The antibody Fv described here covers a surface of strands, loops and a little helix on a bacterial DUF3846 domain-containing protein, where acidic and hydrophobic side chains lie close together. All structures and binding effects below are computed, not measured.

Target: MRVLVVEPERRPEVREIDDSLKVMQEIVGGLIQPIYPFDDPVALVCNDEGKLMNLPANRGLRDKDGQFYDIVSGTFFLCGAPADSDHFTSLTPEQIEQYQERFCTPEMFWGMDGRIVCLPLEVD

Starting design: VH: QITLKESGPTLVKPTQTLTLTCTFSGFSLDLPGTALSWIRQPPGKALEWLALIAVGDQKRNNPSLKSRLTVTKDTSKNQVVLTMTNMDPVDTATYYCARTIASRFFAYWGQGTLVTVSS VL: DIQMTQSPSSLSTSVGDRVTITCRASQGIGNGLAWYQQKPGKAPKLLIYEASRLQSGVASRFSGSGSGTDFTFTISSLQPEDVATYFCQQYRSRTFTFGQGTKLEIK

Modelled complex:
């Protein structure tokens, strides 16, 4: 299945992977945690224990006002999750383009005065 | 055909541990995109999500009940087991198991089992 | 946790009437909302997901709309078999939460 892999400090990468738990766990580096921060039927699959394992902060999830409500730690991938499917599916070409654009700029995070501060990282 | 059925005791005394079993058919919990949840409904009140279990023994508990809940699965028997400790009369409810697609909403429900907690 | 508040808590109306039920989230949930129908003694039945998408096998008189914090569920023409309690549920956060329900009756 075709997915979008997002590593800390790197641009998103389109990858073809086997539809297997083992491969998904290898990508995220542990037990998988699917979350659904999008209105599209797209899952964000990350490490279930990423914050506990001190994995590096990767990308922020923002509300409509641009405020962070979550930070995804470690490598994650995006895949299709249609409501009528028993399993994850490939991203569509349109979804790949949309989410490559959304996650194309890596981010750096730290705490400041009880707030999360984020800066985009320039990459080649 | 997808089916789910809850089984276990219908009467439990305060402080005892409740053990409920959900037996399911027509789908697999070995798929990364599916999960099974426990949800309860006190008589005449709102539904409350308790916990879920997914592939690879991934688990998520309602934080308000976290220390009281254990969820496990036996894939050889197509069963999920909920254990809830220190039962109290306020825990009297109908308990449902329900299947989620992509851990979002509950398209398939068991018939539910009423558990009464009283002396 | 995200609190879901439904309005009204109960509603009594006539066959053929248009029914409107609202659900408000305590914070933005995008389209991450489902609507359920529950008849007495039965498990909930999923009607609508993604705020507005009709579940397979559900009658077209049921509809949903809204995004963000304010959501509306509509029955375009009430039928006798629609007597039930209706619930919203959000699934944007890791802890799923339900509205308190709206009991729908026929006069």

HC and LC mark the antibody's heavy and light chains, each numbered sequentially; residues belonging to neither are the target's. Each design is compared with the parent sequence, the best so far.

Q: HC Gly33 in CDR-H1 grazes Asp86 and Phe88, while LC Gly30 in CDR-L1 grazes Asp39. What happens with tyrosine in place of HC Gly33 and histidine in place of LC Gly30?

A: Computed binding goes down. No reliable pose emerges, and either larger side chain could be responsible.

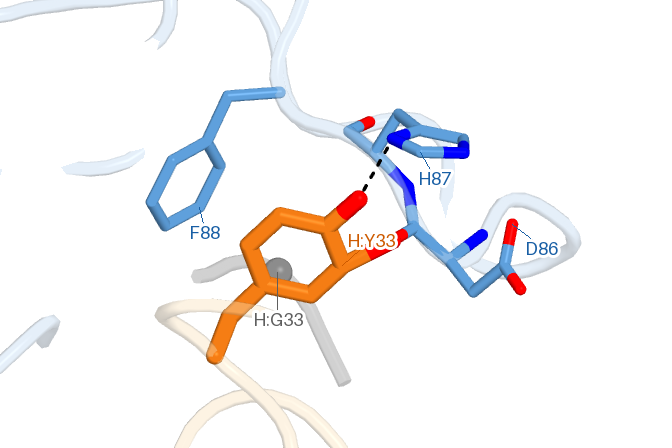
Tyrosine (orange) in place of HC Gly33 (gray), with target Asp86, His87 and Phe88 (blue). Each close-up shows one of several predicted models, with close polar atoms joined by dashes; the text follows the consensus of the predictions, so the two can differ.

Q: In CDR-H3, HC Arg99 forms a salt bridge with Asp86, and HC Ser103 brushes Tyr36. What about methionine in place of the arginine and isoleucine in place of the serine?

A: Predicted affinity is lower. The pose is uncertain; losing the charge pair is a plausible cause, though isoleucine may contribute.

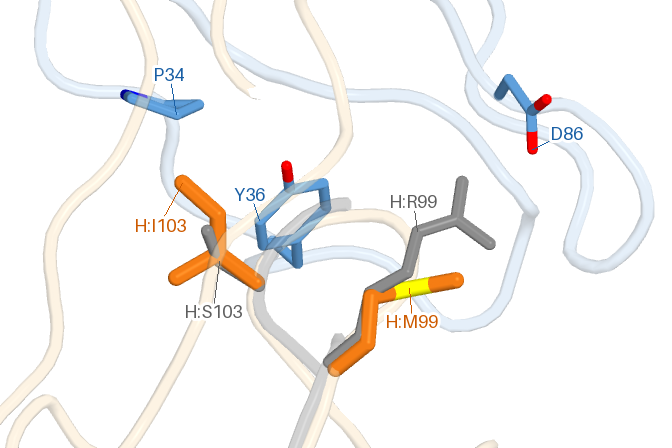
HC Met99 and HC Ile103 overlaid on the parent pose, with target Pro34, Tyr36 and Asp86.

Q: HC Pro32 in CDR-H1 rests against Met24 and Phe88. How does phenylalanine in its place fare, alongside glycine in place of HC Ser103, near Tyr36?

A: The pair is predicted to be deleterious, and the model cannot place the antibody confidently. The ring may be too large for proline's niche, but neither substitution is tested alone.

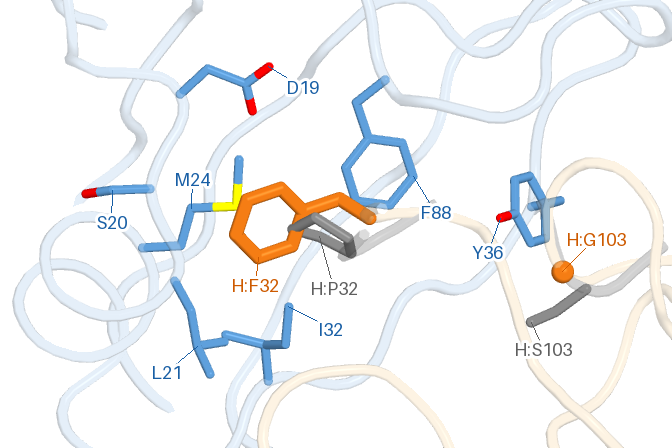
HC Phe32 and HC Gly103 substitutions, with target residues including Met24, Tyr36 and Phe88.

Q: What does asparagine in place of LC Gly30, at the edge of Asp39, do?

A: Predicted binding is weaker. Without a dependable pose, contacts cannot explain why; the loop may need glycine's small size or backbone freedom.

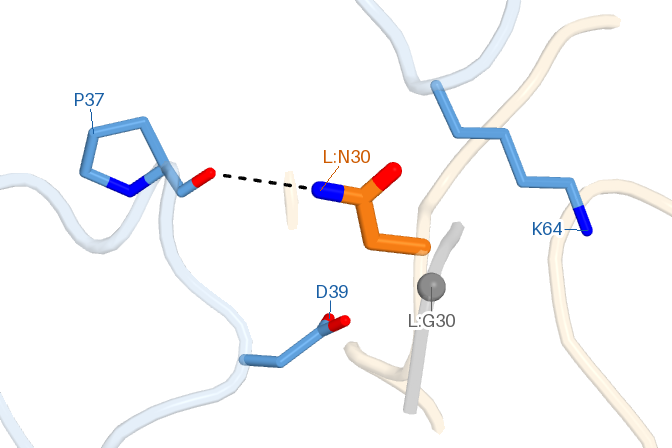
Asparagine in place of LC Gly30, with target Pro37, Asp39 and Lys64.

Q: HC Arg104 in CDR-H3 lies against Tyr36 and hydrogen-bonds to the Ala81 backbone. What follows from phenylalanine in its place?

A: This design is less likely to bind, by the model, and its pose is unresolved. Phenylalanine could still meet Tyr36 but cannot donate that hydrogen bond, which may be the cost.

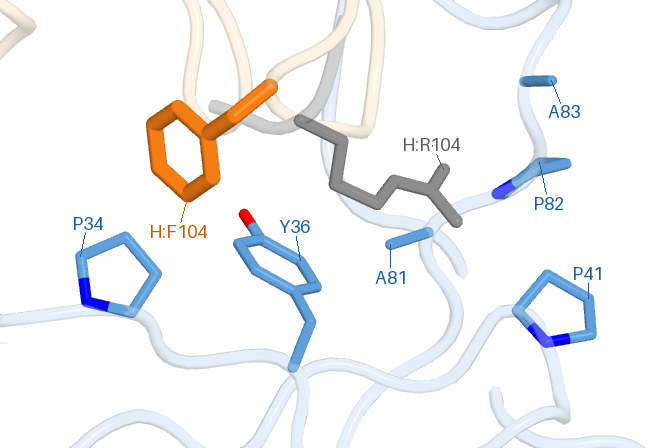
Phenylalanine in place of HC Arg104, overlaid on the parent pose near target Tyr36, Ala81 and Ala83.

Q: How about arginine in place of LC Gly30, which only skims Asp39?

A: Computed binding drops, with no trustworthy pose. A positive charge might seem to suit the aspartate, but this result and the asparagine and histidine designs suggest little tolerance for a side chain here.

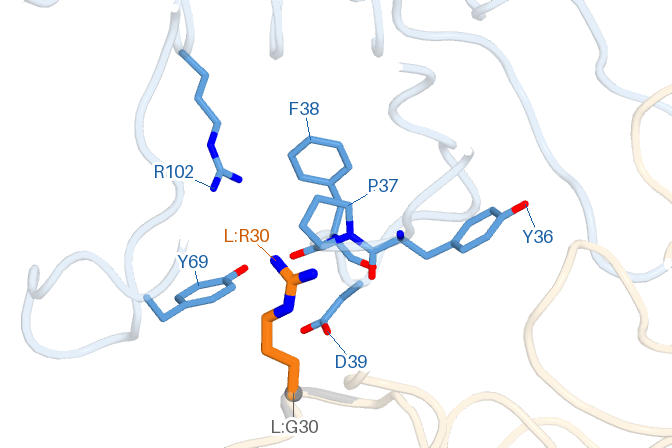
Arginine in place of LC Gly30, overlaid on the parent pose near target Pro37, Phe38 and Asp39.

Q: What comes of alanine in place of HC Gly33, which lightly touches Asp86 and Phe88?

A: Predicted binding is much stronger, and this design becomes the parent sequence. Alanine nestles against Asp86, His87 and Phe88 and makes a backbone-to-backbone hydrogen bond with Asp86. HC Thr34 also gains a hydrogen bond to Asp86, HC Val55 reaches Ile32, and HC Ile101 meets Asp84. The methyl group probably steadies the loop and fills a gap too small for tyrosine.

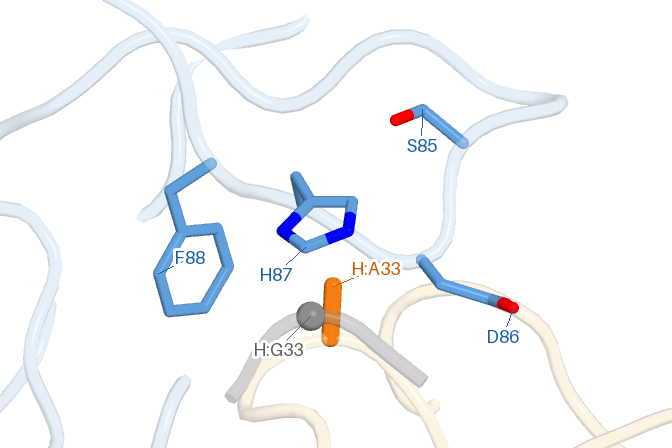
Alanine in place of HC Gly33, with target Ser85, Asp86, His87 and Phe88.

Q: LC Arg92 in CDR-L3 hydrogen-bonds to the backbones of Tyr36, Pro37 and Phe38, leans on the latter two, and forms a salt bridge with Asp39. What happens with serine in its place?

A: Predicted affinity is far lower. No pose is convincing, but serine is presumably too short to span this loop, and it lacks the charge.

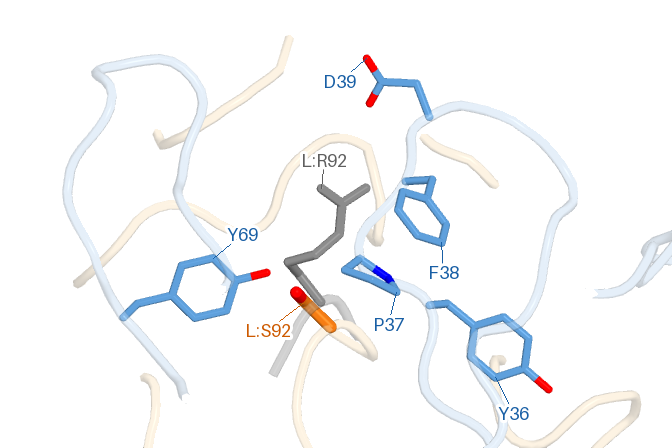
Serine in place of LC Arg92, with target Tyr36 through Asp39 and Tyr69.

Q: What does methionine in place of LC Arg92 do against that same loop?

A: Computed binding falls sharply, leaving the pose in doubt. Methionine keeps much of arginine's length without its polar tip, so reach alone seems insufficient.

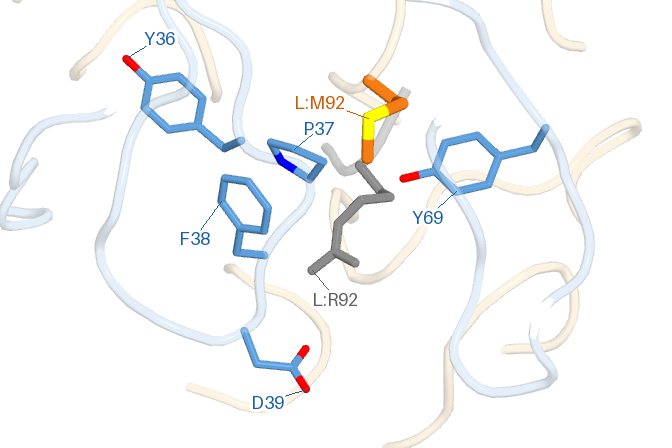
Methionine in place of LC Arg92, with target Tyr36 through Asp39 and Tyr69.

Q: How does histidine fare in place of HC Pro32, which sits on Met24 and Phe88?

A: Predicted binding is weaker. Histidine only brushes Asp86 and His87, and the contacts recently gained by HC Thr34, HC Val55 and HC Ile101 disappear. Compact, rigid proline may shape this loop better than an aromatic ring does.

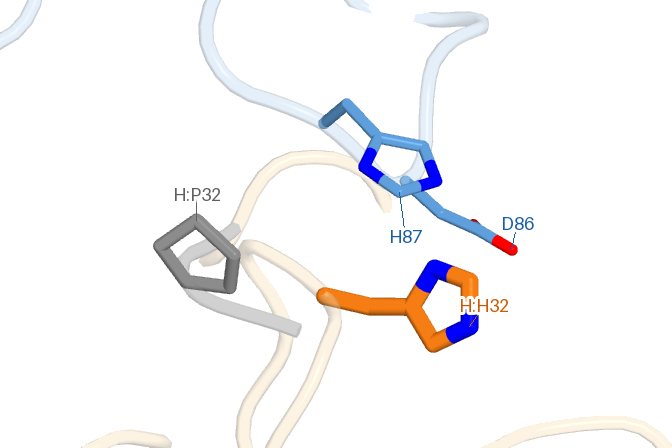
Histidine in place of HC Pro32, with the parent overlaid on the new pose near target Asp86 and His87.

Q: What about histidine in place of LC Arg92, the partner of Tyr36 through Asp39?

A: The substitution is predicted to be strongly deleterious and yields no reliable pose. Histidine can hydrogen-bond but is shorter and mostly uncharged, suggesting that this site needs reach, donors and charge together.

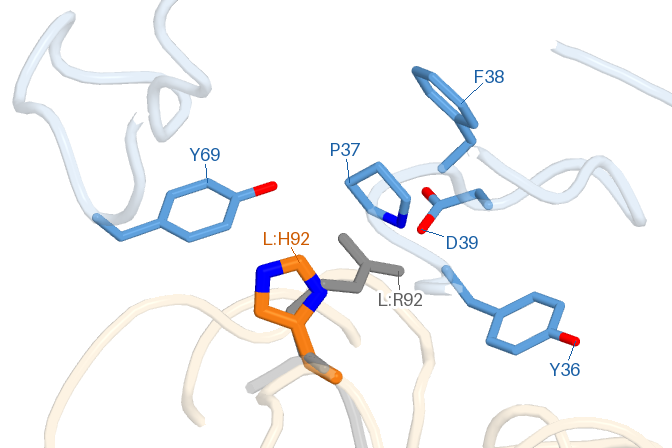
Histidine in place of LC Arg92, overlaid on the parent pose near target Tyr36 through Asp39.

Q: In CDR-H3, HC Ile101 contacts Ala83 and Asp84, while HC Ser103 grazes Pro34 and Tyr36. What happens with lysine in place of the isoleucine and glycine in place of the serine?

A: Computed binding goes up, and both substitutions join the parent sequence. Lysine lies against Asp84, and glycine skims Tyr36. HC Ala102 gains contact with Ala83 and a backbone hydrogen bond to Asp86, and HC Pro32 reaches Ile32. Meanwhile HC Leu31 leaves Asp86, and HC Ala33 loses its hydrogen bond and its His87 contact. Lysine may suit the acidic loop, though no salt bridge appears, and glycine may let CDR-H3 settle; their effects cannot be separated.

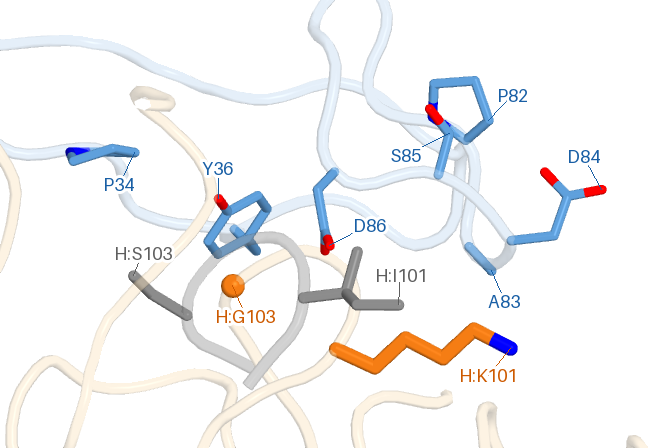
HC Lys101 and HC Gly103 substitutions, with target Pro34, Tyr36 and Pro82 through Asp86.

Q: HC Gln58 in CDR-H2 touches Ile32 and Asp48 and hydrogen-bonds to the Ile32 backbone; LC Tyr91 in CDR-L3 just reaches Tyr36. What about tyrosine in place of HC Gln58 and leucine in place of LC Tyr91?

A: The design is much less likely to bind, by the model. The new tyrosine covers Ile32, Gln33, Pro34 and Asp48, hydrogen-bonding to Gln33, and leucine presses on Tyr36. Among other shifts, the bond to the Ile32 backbone vanishes, as does one from the HC Lys59 backbone to Asp48. These losses may outweigh the added packing, though either substitution could be responsible.

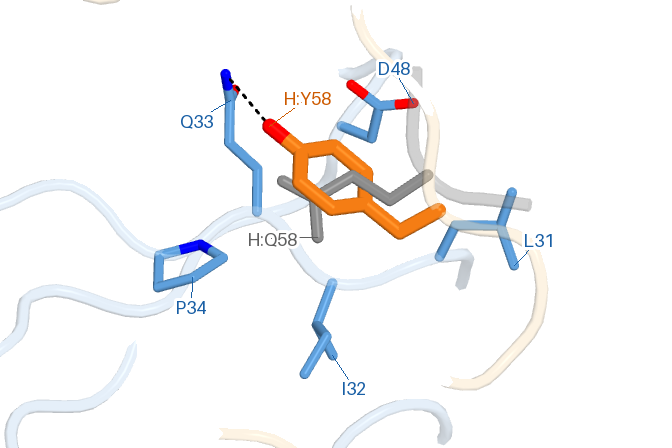
Tyrosine in place of HC Gln58, with target Leu31 through Pro34 and Asp48.

Q: HC Gly56 in CDR-H2 makes glancing contact with Leu21, Gln25 and Leu31 of the target. What does phenylalanine in its place do?

A: Predicted affinity is much lower. The ring rests on Leu21 and Gln25, but HC Lys59 and HC Ala102 lose their backbone hydrogen bonds, and LC Arg94 no longer packs against Asp70. The bulk may tilt the whole antibody.

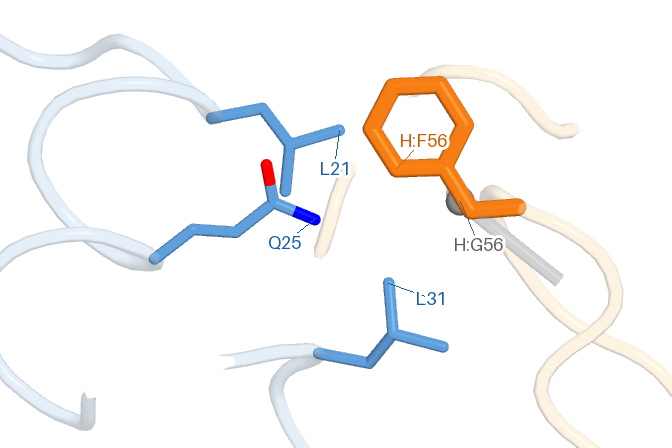
Phenylalanine in place of HC Gly56, with target Leu21, Gln25 and Leu31.

The best design has alanine in place of HC Gly33, lysine in place of HC Ile101 and glycine in place of HC Ser103. Its predicted binding is far stronger than the starting design's, and its interface is modelled with moderate confidence.

Final design: VH: QITLKESGPTLVKPTQTLTLTCTFSGFSLDLPATALSWIRQPPGKALEWLALIAVGDQKRNNPSLKSRLTVTKDTSKNQVVLTMTNMDPVDTATYYCARTKAGRFFAYWGQGTLVTVSS VL: DIQMTQSPSSLSTSVGDRVTITCRASQGIGNGLAWYQQKPGKAPKLLIYEASRLQSGVASRFSGSGSGTDFTFTISSLQPEDVATYFCQQYRSRTFTFGQGTKLEIK

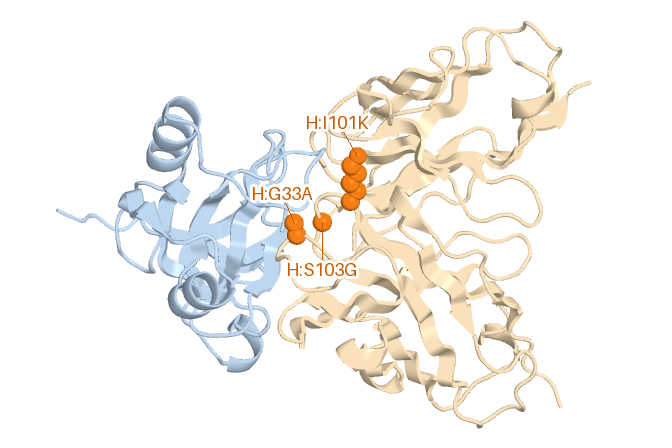
The final complex, with the target pale blue, the antibody pale orange and substituted side chains as orange spheres.

Against this target, the predictions favor arginine at LC 92, pairing with Asp39 and bonding to the neighboring backbone. They also support arginine at HC 104, between Tyr36 and Ala81, and less directly at HC 99, opposite Asp86. Near Phe88 they favor compact residues, proline at HC 32 and especially alanine at HC 33. Lysine at HC 101 and glycine at HC 103 are favored as a pair. They argue against side chains at LC 30, bulky rings at HC 32 or HC 56, and extra packing that comes at the expense of backbone hydrogen bonds.